The target is a putative steroid delta-isomerase from Nitrospira.

Target sequence: MPLSHEHMRDAANRYFAAWTSLDPSAYVAAFAADASVYDPYGSTPHQGAEALRKFFTGIANALQEVRIEADTIHTAGNRAAVEFRGKAIGKNGKPVEVVGIDVFEFNEAGLITALWAYWDSAAVLAQLRR

Starting binder: GKEEIVDAVEAEARRRAGDGLDPSQRINFELFLFLFRVAMPSGPDGEVAQFTRFFLDVMTRELEFARRANQ

Co-folded model of the target and the binder:
């Protein structure tokens, strides 16, 4: 059964909720076992649950607070393209804002099989260093 | 202190990276190094050592993938 637009929207929102909760298990649970995650795009992809957990944990350990929300979601086939907005505070007390686009591919169970995340890592680094 | 440990870990990570990263890979690498500095735990030496090993292991895997992709 192909995923509905509503189901893909729900799946994308669960992904962002995992970031907002800073919960590594919720993050990993959003993905299929064989998912490939290009986050940020331009990095070597994270593949498999262990790599995803390590990636998320490395970032989450640097943050005190995170709120990431989807602004606009467009779907086609089994993919969603999502404009997101995030605000966080680093453990060094520095506020960070990020805007970007995530492109998701889902399987029929609503798990992410691929993610391409487009955001400006130089801008984020500059904010953390102020 | 922790600052000296973080400096040493960053130096080792940069040594392993060498000059093999393209500009985009380099920026992402620098972000993750800084996240490591911000994330370094305040706890006992065992927790610091475990976090350090975790970080270097992740960085080594990332650098191995980058090297293969750039060949």

All structures and binding outcomes here come from prediction, and none has been measured.

## Variant 1: R61E

Binder R61, on helix 3, sits near the like charge of target K54. Following R61E, predicted affinity is roughly maintained, and the start remains the baseline. E61 only grazes K54, and binder D57 loses its salt bridge to that lysine, which may offset any relief from repulsion.

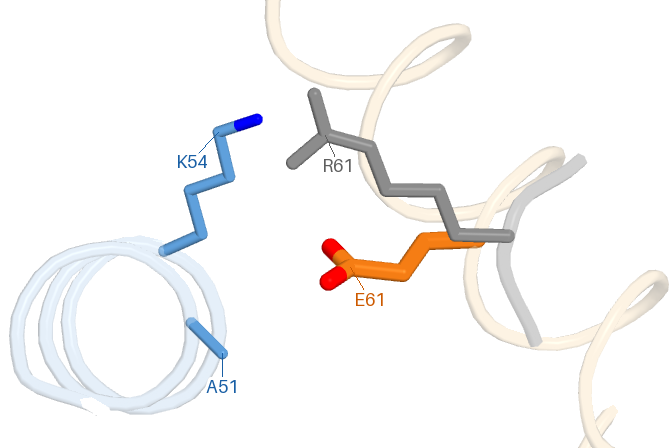
R61E near target A51 and K54, with the old side chain gray, the new one orange and target residues blue. These views use one predicted model apiece and draw its polar contacts as dashes; the text goes by what most predictions agree on, which may be fewer bonds.

## Variant 2: F32R

Binder F32, on helix 2, rests against target P40, F55 and I59. In the F32R variant, the modelled hold is essentially unchanged, and the baseline stays. R32 finds no lasting partner and binder D57 loses its salt bridge, so the ring's contacts appear dispensable.

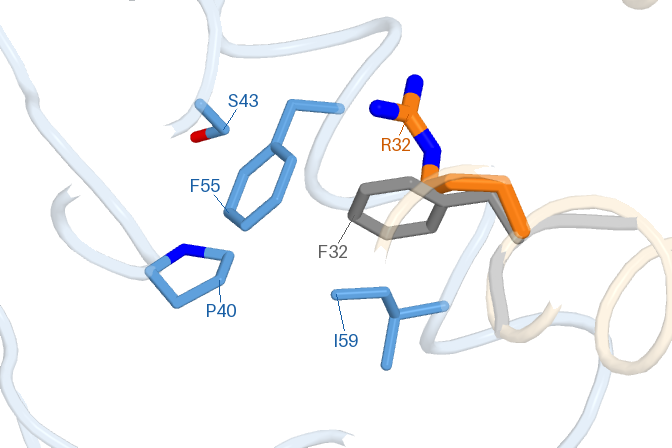
F32R with target P40, S43, F55 and I59.

## Variant 3: L31Q

Binder L31, on helix 2, nestles against target W119, S121 and L125. With L31Q, the computed interaction is greatly weakened. The binder has no reliable placement, probably because a polar amide suits this largely hydrophobic patch poorly.

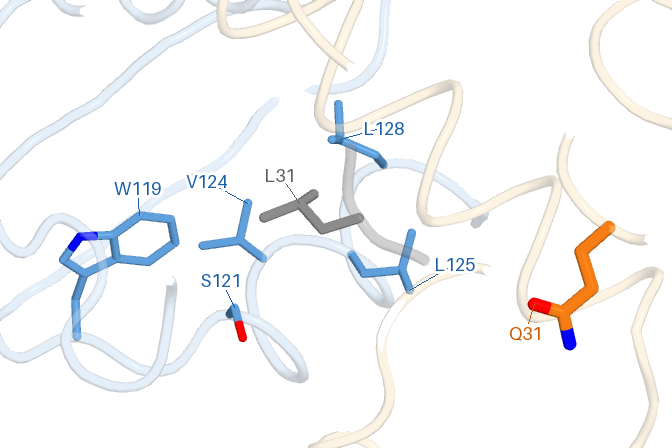
L31Q overlaid on the baseline pose, with target W119, S121, V124, L125 and L128.

## Variant 4: Q25R

Binder Q25, on helix 2, only brushes target G42. Once Q25R is made, the binder is predicted to bind far more loosely. No dependable pose emerges, and the faint original contact does not explain the loss.

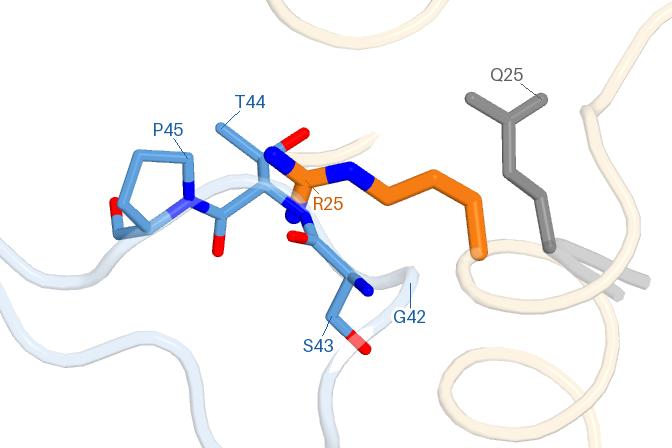
Q25R overlaid on the baseline pose, beside target G42 through P45.

## Variant 5: F54P

Binder F54, on helix 3, lies against target K54. In prediction, F54P performs far worse than the baseline. The bound arrangement becomes uncertain, plausibly because proline lacks a backbone hydrogen bond donor and disrupts the helix.

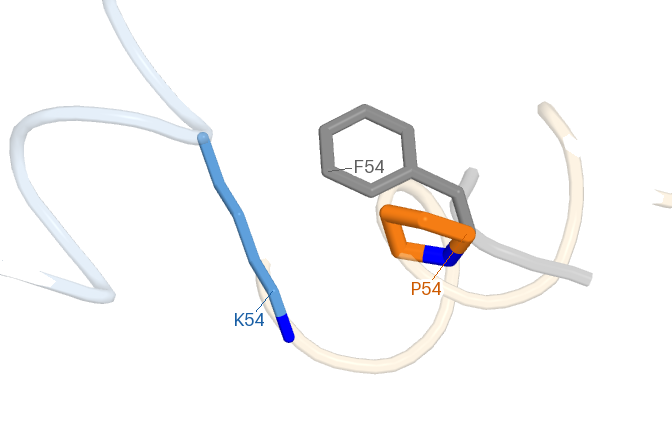
F54P beside target K54.

## Variant 6: F54D

F54D replaces the same ring against target K54 with a short acid. Predicted affinity increases, and this becomes the baseline. D54 keeps the contact and adds a salt bridge to K54, the likely source of the gain. Binder E62 also meets target S43, and binder R61 is no longer close to the lysine.

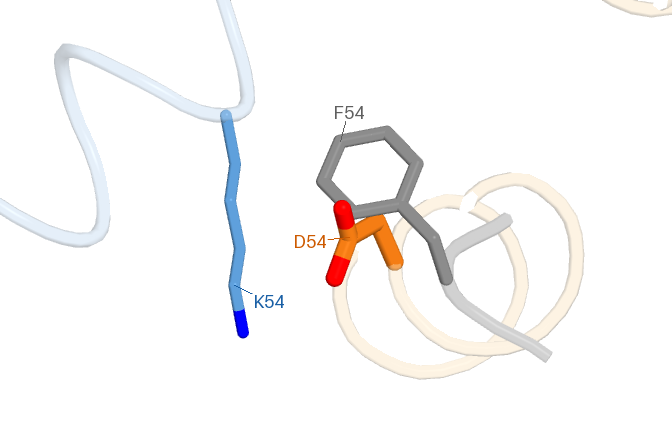
F54D beside target K54.

## Variant 7: F51Y

Binder F51, on helix 3, just reaches target N61. In the F51Y variant, the predicted hold is about the same, so the edit is not kept. Y51 makes no persistent contact, suggesting the hydroxyl has little to do here, and binder D57 loses its bridge to target K54.

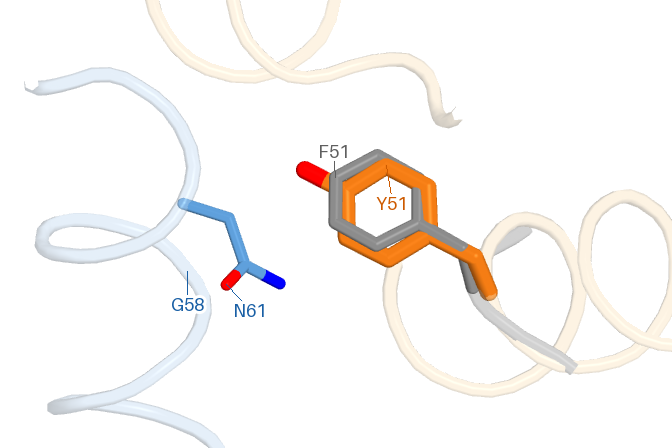
F51Y near target G58 and N61.

## Variant 8: A39L

Binder A39, on helix 2, sits against target N61 and A62. With A39L, the modelled interaction is severely weakened. The binder cannot be placed with confidence, and leucine is probably too bulky for this close approach between helices.

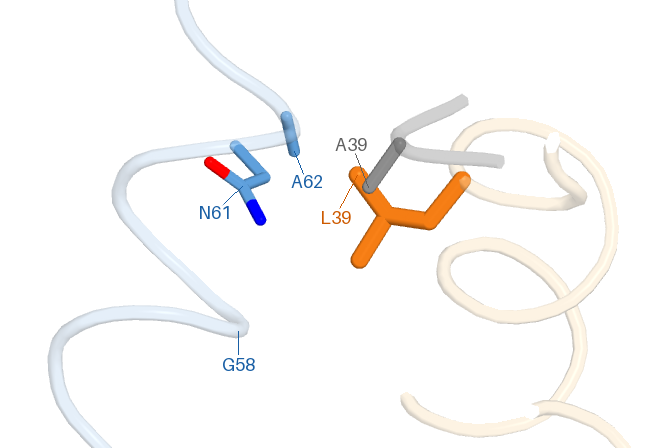
A39L with target G58, N61 and A62.

## Variant 9: N28S

Binder N28, on helix 2, hydrogen bonds to target S43 and S121. Once N28S is introduced, the binder is expected to bind much more loosely. Its position is unresolved; serine may be too short to reach the partners of the asparagine amide.

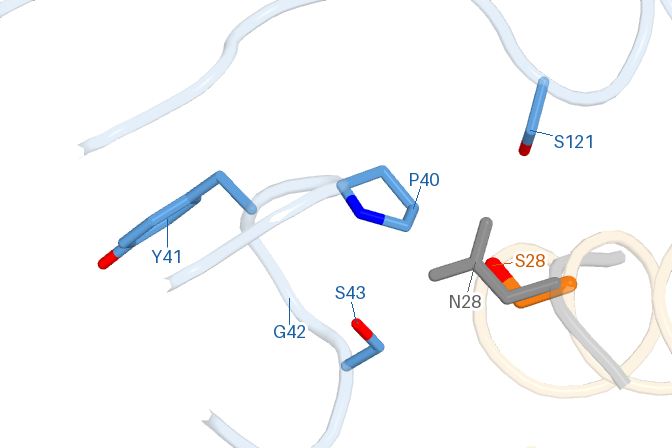
N28S with target P40 through S43, and S121.

## Variant 10: I27A

Binder I27, on helix 2, contacts target S121 and A122. I27A is computed to perform better than the baseline and is carried forward. A27 retains A122, while binder L31 gains target V124. The smaller side chain may let helix 2 settle more snugly.

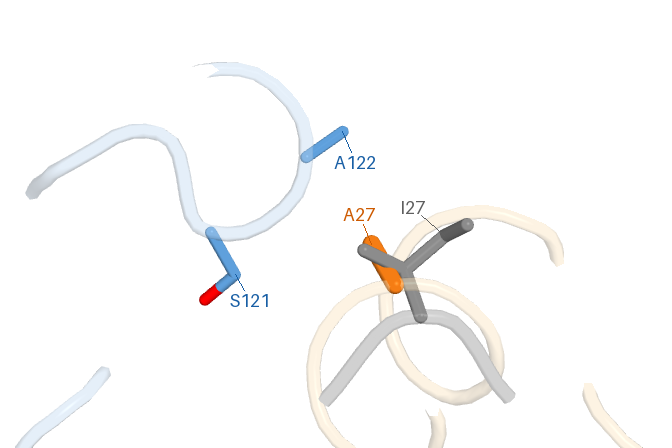
I27A beside target S121 and A122.

## Variant 11: E30Q

Binder E30, on helix 2, forms a salt bridge with target R129. Following E30Q, predicted affinity decreases sharply. No trustworthy pose remains. Glutamine is similar in size but neutral, which points to the charge as the important feature.

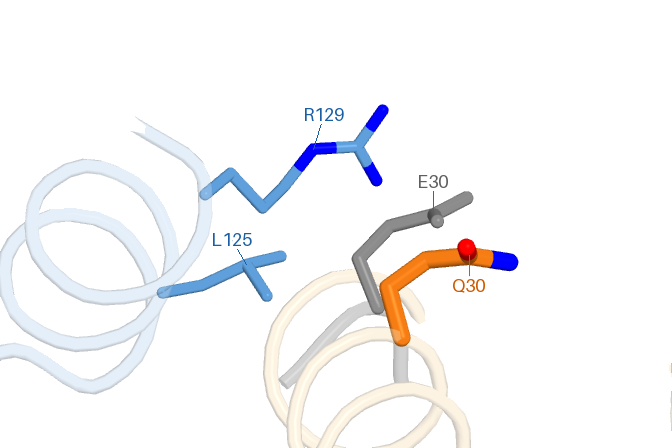
E30Q with target L125 and R129.

## Variant 12: E30V and F65Q

Binder E30 pairs with target R129, while binder F65, on helix 3, covers target S43, T44 and P45. With E30V and F65Q together, the modelled hold is far weaker. The complex is too uncertain to assign contacts. Losing the charge could suffice, as E30Q suggests, but the two edits' effects cannot be separated.

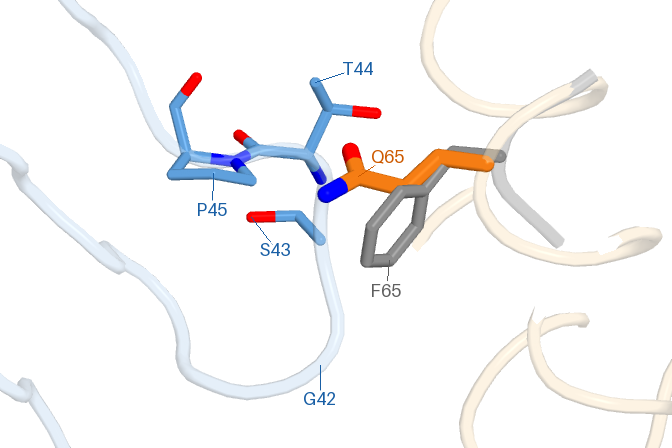
F65Q overlaid on the baseline pose, beside target G42 through P45.

## Variant 13: F34D

Binder F34, on helix 2, leans on target L125, L128 and R129. In the F34D variant, the predicted interaction is greatly weakened. D34 forms a salt bridge with R129 but leaves both leucines, and binder F32 loses target F55. Binder E30 gains target L125, and binder R61 reaches target T44 and hydrogen bonds to the P45 backbone. These gains apparently cannot replace hydrophobic cover of the leucines.

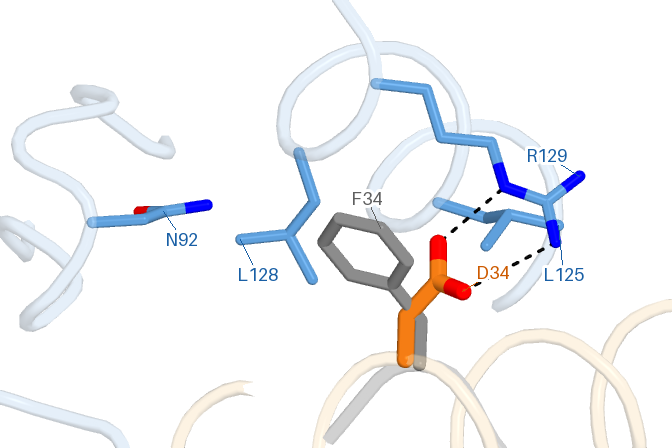
F34D with target N92, L125, L128 and R129.

## Variant 14: F34L

F34L swaps the same ring, against target L125, L128 and R129, for an aliphatic side chain. The binder is predicted to bind more tightly, making this the baseline. L34 keeps both leucines and releases R129. Binder N28 now nestles against target P40 and S121, and binder E30 against L125, while binder F32 loses P40. Leucine likely preserves the hydrophobic contact with an easier fit.

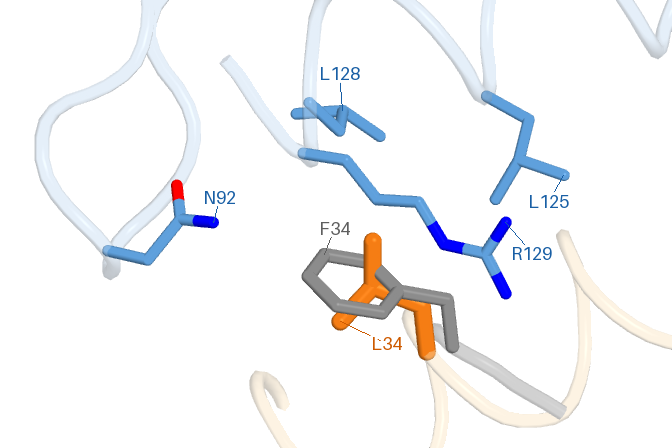
F34L with target N92, L125, L128 and R129.

## Variant 15: F32R and V38I

On helix 2, binder F32 touches target F55 and I59, and binder V38 touches target A62, K91 and N92. In prediction, F32R with V38I performs better than the baseline, and both edits are kept. R32 merely skims F55, I38 retains valine's partners, and binder N28 loses its packing against target S121. The earlier neutral F32R result hints that the larger isoleucine helps, but V38I is not tested alone.

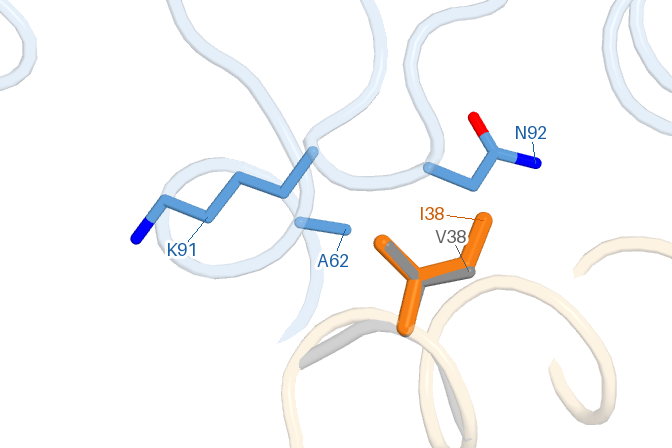
V38I with target A62, K91 and N92.

## Variant 16: G43L

Binder G43, in a loop, has no consistent target contact. Following G43L, computed affinity increases, and the edit joins the baseline. L43 only grazes target N61, but binder I38 gains target L128 and binder F51 settles against N61. The benefit may be indirect, through a less flexible loop.

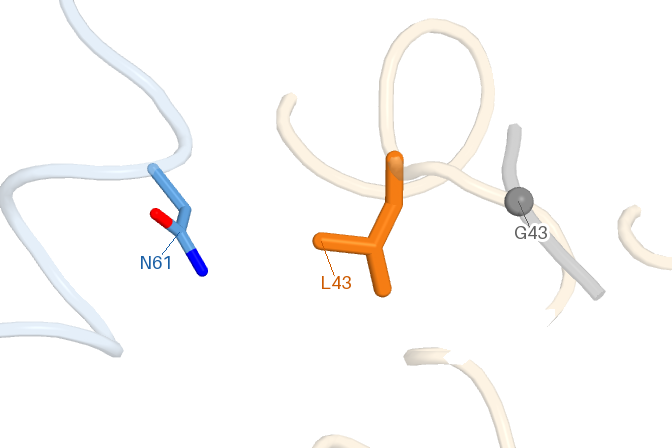
G43L near target N61, with the previous binder overlaid on the new pose.

## Variant 17: F51Y and E62K

On helix 3, binder F51 now rests on target G58 and N61. Binder E62 contacts target S43 and T44 and hydrogen bonds to the T44 backbone. With F51Y and E62K, the predicted hold is weaker, and neither is kept. Y51 retains its partners and adds a hydrogen bond to the G58 backbone, while K62 makes only a hydrogen bond to S43. Binder I38 loses target L128, and binder F65 loses target P45. Losing the T44 bond is a plausible cause, but F51Y was neutral only where F51 had little contact, so either edit may contribute.

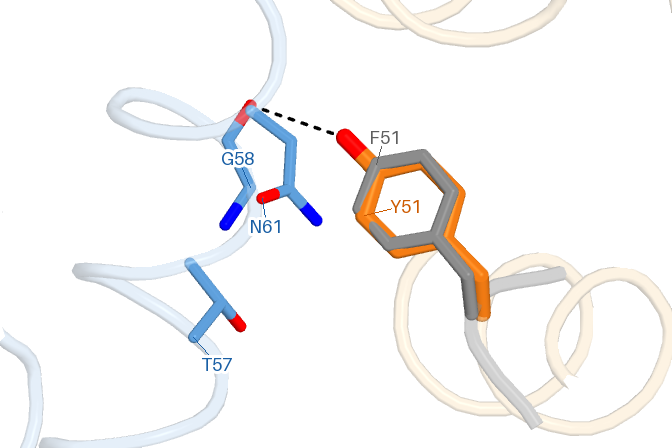
F51Y with target T57, G58 and N61.

## The resulting design

The best design is variant 16, which carries I27A, F32R, F34L, V38I, G43L and F54D. It is predicted to bind far better than the start, with a confidently modelled interface.

Final binder: GKEEIVDAVEAEARRRAGDGLDPSQRANFELRLLLFRIAMPSLPDGEVAQFTRDFLDVMTRELEFARRANQ

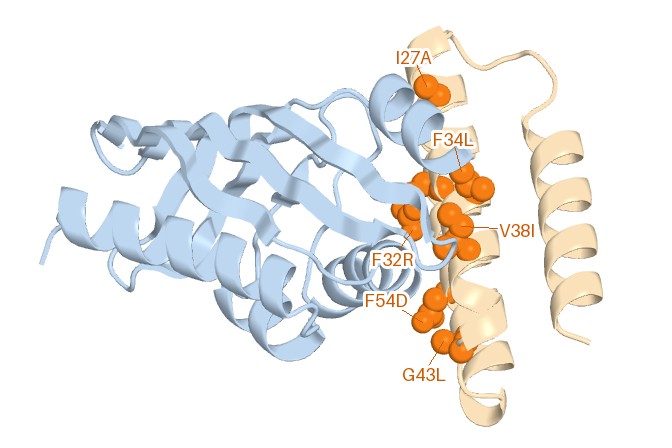
The final complex, with the target pale blue, the binder pale orange and side chains that differ from the start as orange spheres.

## What the target wants

The predictions favor an aliphatic face on binder helix 2. L31 and L34 cover the target patch around W119, V124, L125 and L128, while I38 fits against target A62, K91, N92 and L128. Alanine is favored at binder positions 27 and 39, where the target's helices seem to leave little room, and leucine is preferred to glycine at loop position 43. The aromatic ring at binder position 32 appears unnecessary.

Around that face, the predictions favor an acid at binder position 30 for target R129, another at 54 for target K54, and asparagine at 28 for target S121. On binder helix 3, F51 meets target G58 and N61, and E62 and F65 line the target loop from S43 to P45, though those two are never edited alone.

The binder edits to avoid, by these predictions, are polar replacements at 31 or 34, even when a salt bridge results, along with loss of charge at 30, a shorter side chain at 28, bulk at 39, proline at 54 and arginine at 25.